# Design review: a nanobody against a Listeria IclR family regulator

The target was a Listeria IclR family transcriptional regulator, possibly a single domain of it: MKHIHESIQTIAIEYAEKNKMEYYSLEFISAKPSTFIEGFWDVGFAIKDSEGNELDGPQLLAIDENTSEIKSIEDLIKEKLGD

The starting binder was a nanobody (VHH) of 126 residues: QVQLQESGGGLVQAGGSLRLSCAASGSISRFQAMGWYRQAPGKEREFVAGITPGGWAYYADSVKGRFTISRDNAKNTVYLQMNSLKPEDTAVYYCAVLSLLDLLSRRYSPDDVLYWGQGTQVTVSS

Folding the sequences together gives this model.
Amino acid sequence: MKHIHESIQTIAIEYAEKNKMEYYSLEFISAKPSTFIEGFWDVGFAIKDSEGNELDGPQLLAIDENTSEIKSIEDLIKEKLGD
Amino acid sequence: QVQLQESGGGLVQAGGSLRLSCAASGSISRFQAMGWYRQAPGKEREFVAGITPGGWAYYADSVKGRFTISRDNAKNTVYLQMNSLKPEDTAVYYCAVLSLLDLLSRRYSPDDVLYWGQGTQVTVSS
């Protein structure tokens, strides 16, 4: 729904602002319902170095649509596969 | 087992465009990504582009801004739109299936690719 999507975007943008690093920053690209993990949203960030150059491909994270928890997509996939 | 069939290669003049297609037969897991690699004569096979089931795309620096990968999940098909082609893009282009975790971690080693297509020749004349 639009309200859930807007909430997920706000969480993702706040995450990017809180997680600026001296050498790298995240720039929110978009959020989509996850194709990997039911009940989650995939959120993508461009990774920028301190000079503004974009690294190859986005950093992806997952946000639980019910709890608003932010999780590593890699960790969630490993949990589903029984790592 | 997955079989991959590329099409769309050919001869084109520098500055031109080509669109490659790769149809997959069989089931591709939601934990697998599809992509393109290429091999020029005398060189190692290298990553060109990859795409997640959700449509998130990854590109080699040498093609970023000129190539666009896309997918049609209903047809189990991925595409590579190649614009502003250069003679340096001349290669055999291979469709590939790789693990989603490898793509997300930017681990593009050809040795970790799960399935390869047969390849399609792209030749860019000056």

The site on the target comprised a strand surface including K32, D42, V43, G44 and L60, loops bearing T35, F36 and D56 to P58, and a helical stretch from I73 to L81. The binder's CDR2 lay across the strands and loops, while CDR1 and CDR3 reached F36 and the helix. Numbering runs sequentially along each chain, without an antibody scheme.

All structures and binding outcomes here were predicted by computer, not measured. Each candidate was built from and compared with the baseline, the best design up to that point.

## Around the target's D56 loop and strands

The first candidate carried Y108H in CDR3, and predicted binding held steady. Y108 had hydrogen-bonded to target D56, whereas histidine made no lasting contact. That bond appeared dispensable, perhaps because binder R106 also engaged D56. The baseline was unchanged.

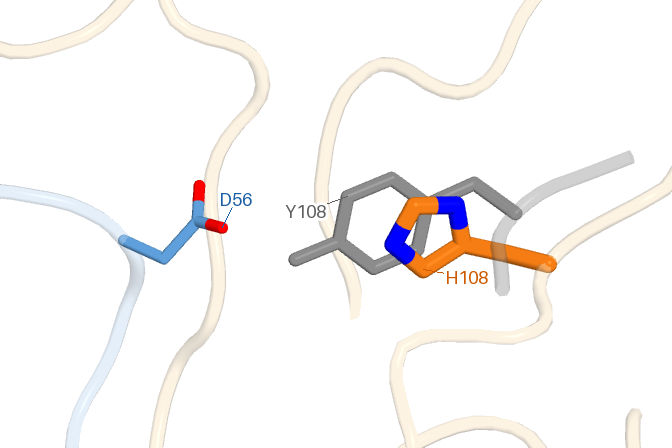
Y108H beside target D56, with the old side chain in gray, the new one in orange and target residues in blue. Here and below, any dashes link polar atoms that lie close in one sampled model; the text counts only contacts that most of the models share.

With W56Y and R106Y introduced, predicted affinity fell sharply. Binder W56 had covered target I29, S30, K32, V43, G44 and L60, while R106 had formed a salt bridge with D56 and bonded to the backbone of D56 and P58. The candidate could not be placed reliably and was dropped. Either the smaller ring or the missing charge could have been responsible.

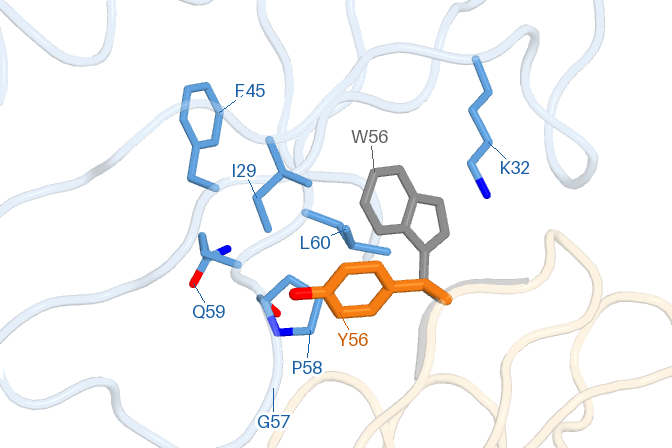
W56Y overlaid on the earlier design's pose, near target I29, K32, P58 and L60.

For A57H with Y58P in CDR2, modelled binding deteriorated greatly. A57 had only grazed target G57 and P58, but Y58 had rested on both and hydrogen-bonded to the P58 backbone. No dependable pose emerged, and the pair was discarded. Proline lacks tyrosine's ring face and hydroxyl and can distort a strand, although the bulkier histidine may also have interfered.

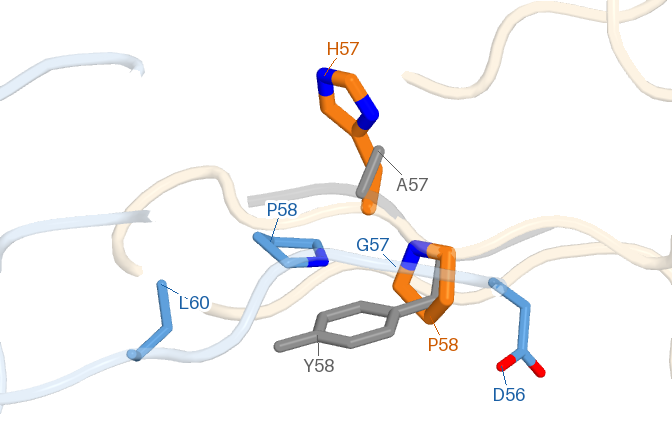
A57H and Y58P overlaid on the earlier design's pose, near target D56, G57, P58 and L60.

## The F36 loop and its surroundings

If R30S and G54E were made together, binding was expected to be poorer. Serine gave up most of R30's contact with target F36. E54 kept the backbone bond to target K32 and added contacts with T35 and F36, but sat near the target's D42, and binder W56 left V43. Repulsion between the acids may have outweighed the gains. Neither replacement was kept.

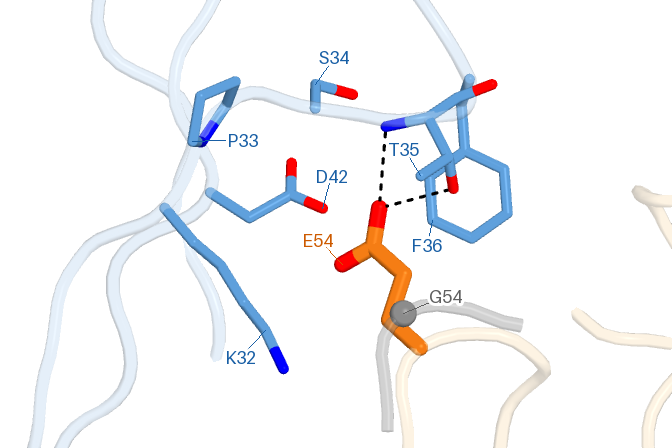
G54E among target K32, T35, F36 and D42.

F31I in CDR1 moved predicted binding in neither direction. Phenylalanine had lain against target I77 and L81; isoleucine reached only L81, while binder L104 picked up I73. A smaller hydrophobic side chain seemed adequate here, but the baseline retained F31.

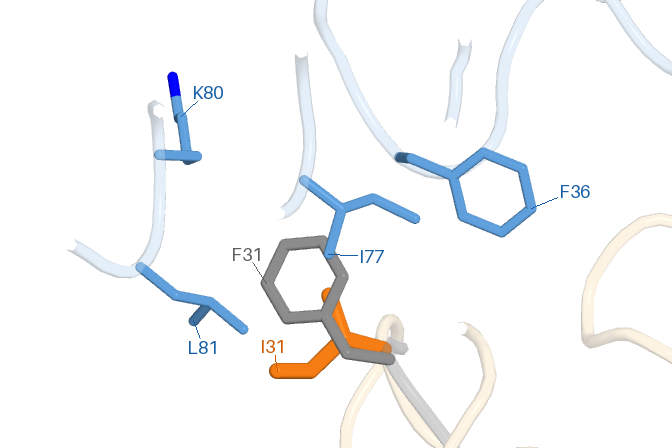
F31I near target F36, I77, K80 and L81.

With Y58Q and L100Y in place, computed affinity dropped steeply. Y58 had held the target's G57 and P58, and L100 in CDR3 had nestled against F36 and I77. The candidate had no trustworthy pose and was set aside. Removing one aromatic ring and fitting another into a possibly tight space were both plausible causes.

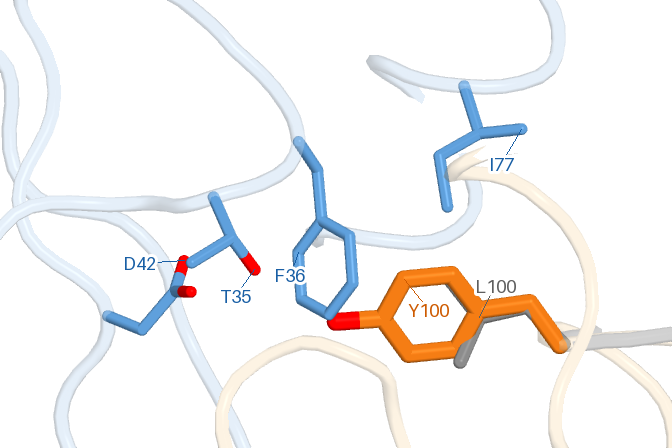
L100Y overlaid on the earlier design's pose, near target T35, F36, D42 and I77.

The takeaway for P53D in CDR2 was that predicted binding improved. Proline had leaned on target F36, whereas aspartate hydrogen-bonded to T35. Binder T52 now met F36, W56 exchanged I29 and S30 for D42, and L104 reached E74. The benefit may have come from the new bond or from the loop settling differently without proline. This candidate became the baseline.

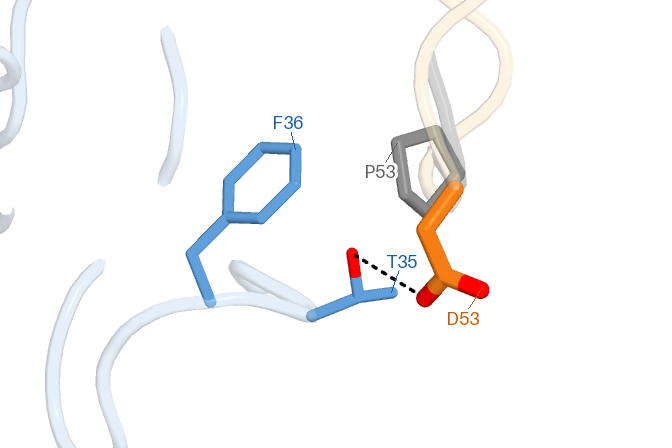
P53D beside target T35 and F36.

## CDR2 and the neighbouring CDR1

If W56R and Y58W were combined, binding was predicted to be much poorer. W56 had spanned target K32, D42, V43, G44 and L60, with Y58 on G57 and P58. Arginine would bring positive charge near K32, and tryptophan could not reproduce tyrosine's hydroxyl bond. These explanations remained conjecture, since the pose was unresolved, and the baseline stood.

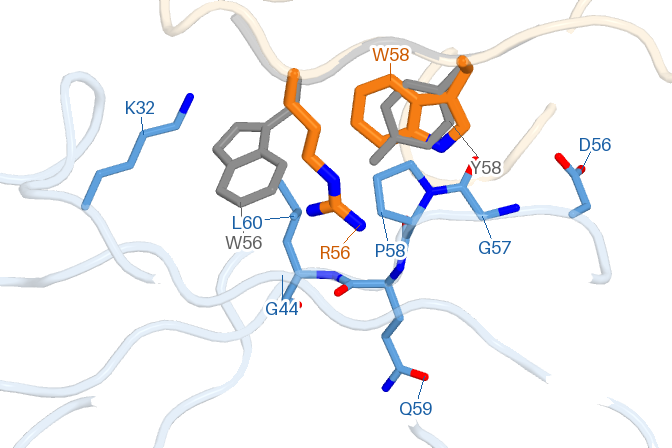
W56R and Y58W overlaid on the earlier design's pose, near target K32, G44, G57, P58 and L60.

T52I with D53L sent modelled binding far downward. Both new side chains touched target F36, but the bond from position 53 to T35 disappeared. The binder also shifted, and its F31 lost target I77 and K80. Extra hydrophobic bulk beside F36 may have displaced the nanobody. The pair was rejected.

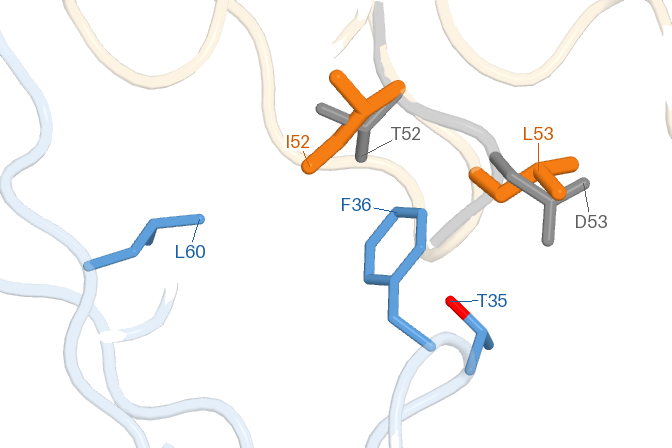
T52I and D53L near target T35, F36 and L60.

With Q32N introduced in CDR1, predicted affinity stayed about level. Neither amide made a persistent contact with the target, which fitted the result. Binder R30 gained a hydrogen bond to the target's T35 backbone, without evident benefit, and Q32 stayed.

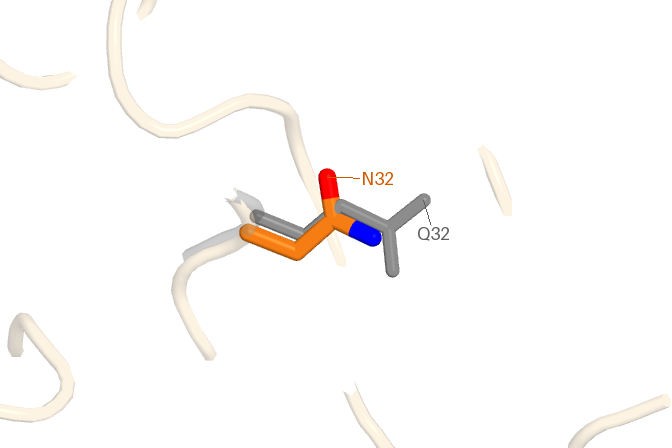
Q32N, with no target residue close enough to be drawn.

## Between F36 and the helix

For L100F, computed binding deteriorated. Leucine had bridged target F36 and I77, while phenylalanine touched F36 and I73. Elsewhere, binder F31, T52 and L101 lost their respective contacts with K80, F36 and K78. The ring was probably too bulky to sit there without disturbing its neighbours, and it was not adopted.

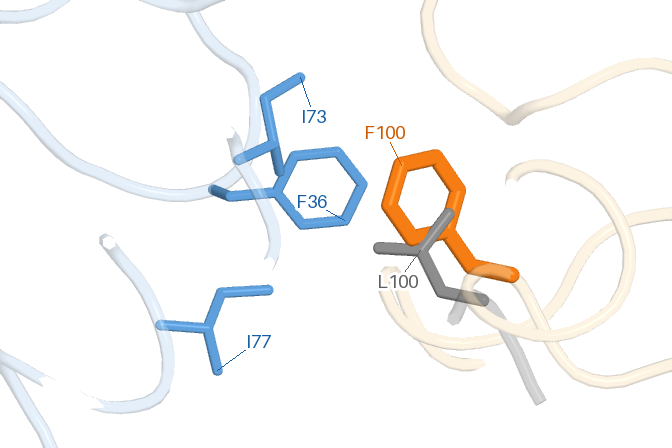
L100F among target F36, I73 and I77.

If R30F and G54E were made, binding was likely to be far poorer, by the prediction. F30 lay on target F36 and removed R30's like-charge approach to K80. E54 bonded to target K32 and T35 but again approached D42. Binder W56 traded D42 for I29 and P58, while T52 and L100 both lost F36. Suspicion fell on the glutamate, though it was never tried alone. The baseline was retained.

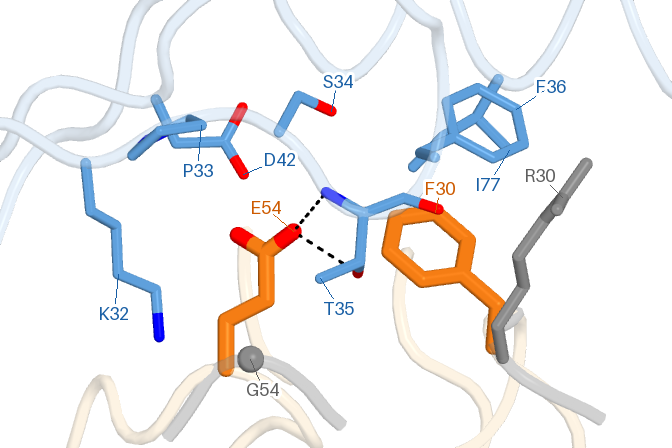
R30F and G54E near target K32, T35, F36, D42 and I77.

L104F in CDR3 left modelled binding essentially where it was. Leucine had touched target E74, while phenylalanine spread across F36, L60, I73, E74 and I77, and binder W56 gained P58. The contacts did not explain why broader coverage brought no advantage. L104 remained.

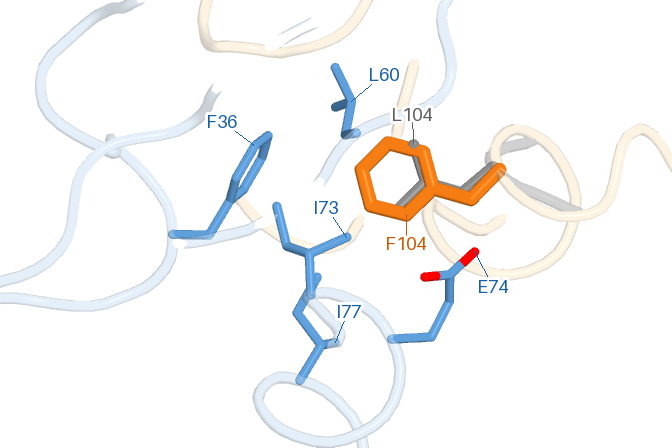
L104F among target F36, L60, I73, E74 and I77.

With Y58Q and L100M introduced, predicted affinity fell heavily. Y58's hold on target G57 and P58 and L100's on F36 and I77 gave way to an uncertain pose, and the candidate was dropped. Methionine is flexible and close to leucine in size, so the loss of Y58, shared with the earlier Y58Q pair, seemed the likelier cause.

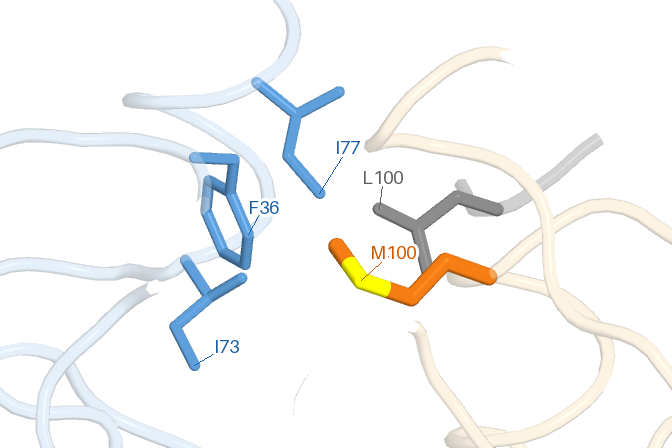
L100M near target F36, I73 and I77.

The verdict on G55N with L100V was improved binding in the prediction. Asparagine, like glycine before it, only brushed target K32, and valine kept F36 while releasing I77. The bond from binder D53 to T35 and the contact of L104 with E74 also disappeared. These contacts did not account for the gain, and neither replacement could be credited alone. Both entered the baseline.

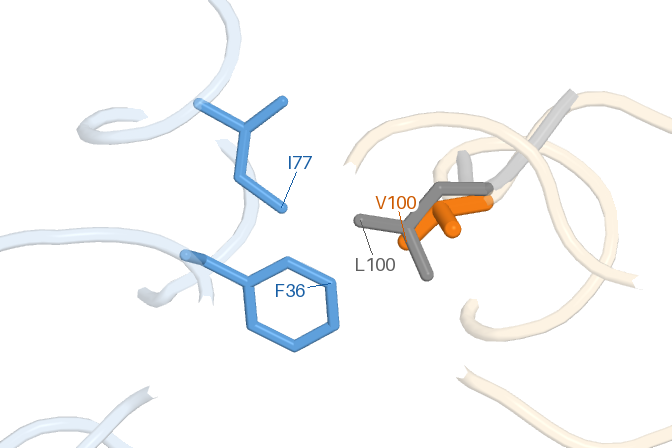
L100V beside target F36 and I77.

## The strand surface and the helix face

If N55Q and W56Y were made, binding was expected to be much weaker. Position 55 still only skimmed target K32. Tyrosine hydrogen-bonded to S30 and the G44 backbone and stayed on G44, P58 and L60, but abandoned K32, D42 and V43. Binder T52 lost F36, and G54 lost its bond to T35. The new polar bonds apparently could not replace tryptophan's broad face, although N55Q may have contributed. Neither was kept.

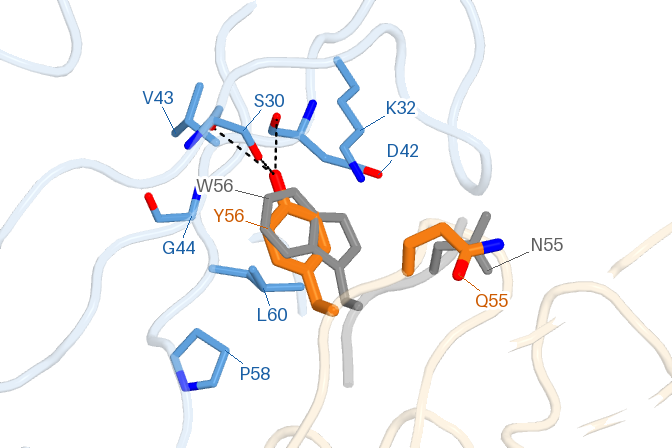
N55Q and W56Y near target S30, K32, D42, V43, G44, P58 and L60.

L104V took predicted binding downward. Both leucine and valine touched target L60, and binder Y108 regained its bond to D56, so the contacts offered no clear reason. Since phenylalanine had been tolerated, valine may simply have been too short to fill the space. The baseline kept leucine.

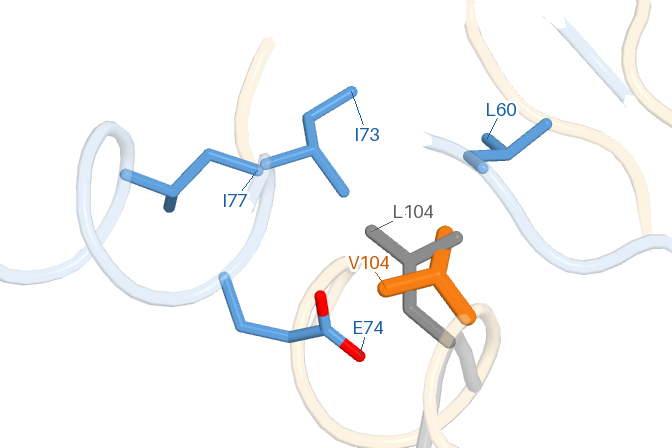
L104V near target L60, I73, E74 and I77.

With F31N introduced, computed affinity fell. F31 had by then covered target F36, I77, K80 and L81, whereas asparagine met only L81. Isoleucine had also met only L81 in an earlier baseline without penalty, suggesting that hydrophobic character mattered more than reach. F31 stayed.

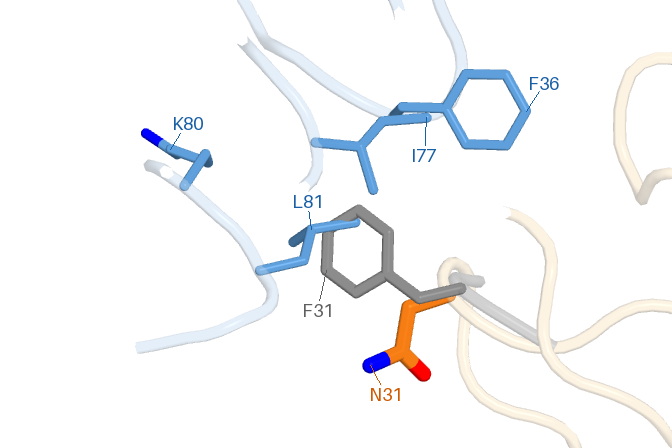
F31N near target F36, I77, K80 and L81.

For N55F with V100A, predicted binding held steady. F55 made a backbone hydrogen bond to target K32, alanine still touched F36, and binder L104 gained F36 too. Position 100 seemed able to accept a very small side chain, unless F55 was compensating. The baseline did not change.

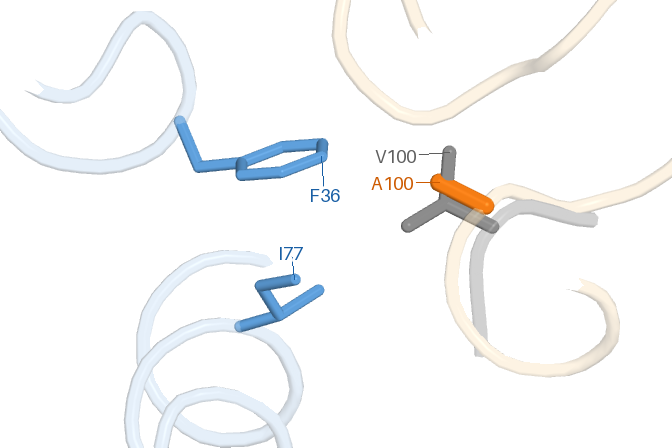
V100A beside target F36 and I77.

## The resulting design and what the target favors

The best design carried P53D, G55N and L100V. It was predicted to bind far better than the start, with moderate confidence in its interface: QVQLQESGGGLVQAGGSLRLSCAASGSISRFQAMGWYRQAPGKEREFVAGITDGNWAYYADSVKGRFTISRDNAKNTVYLQMNSLKPEDTAVYYCAVLSVLDLLSRRYSPDDVLYWGQGTQVTVSS

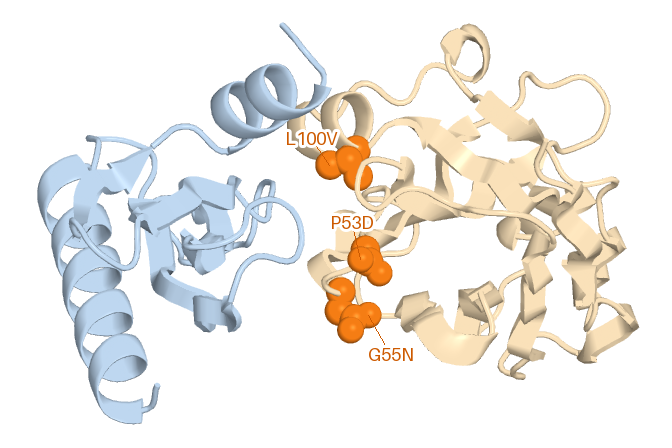
The final complex, with the target in pale blue, the binder in pale orange and side chains that differ from the start as orange spheres.

The predictions favored keeping binder W56 as a broad ring over the target's strands, Y58 against G57 and P58, and R106 paired with D56. Every candidate that altered them fared much worse, though always with two replacements at once.

Toward target F36 and the helix, they favored a hydrophobic residue at binder position 31, a compact aliphatic one at 100, and leucine or phenylalanine at 104. L101 lay on target E74, I77 and K78 but was never varied. In CDR2, they favored D53 over proline, alongside T52 and a G54 whose backbone bonded to target K32 and T35. Binder positions 32, 55 and 108 looked more permissive.

The choices to avoid, on these predictions, were an aromatic ring at 100, asparagine at 31, valine at 104, paired hydrophobic bulk at 52 and 53, and probably an acid at 54 near target D42.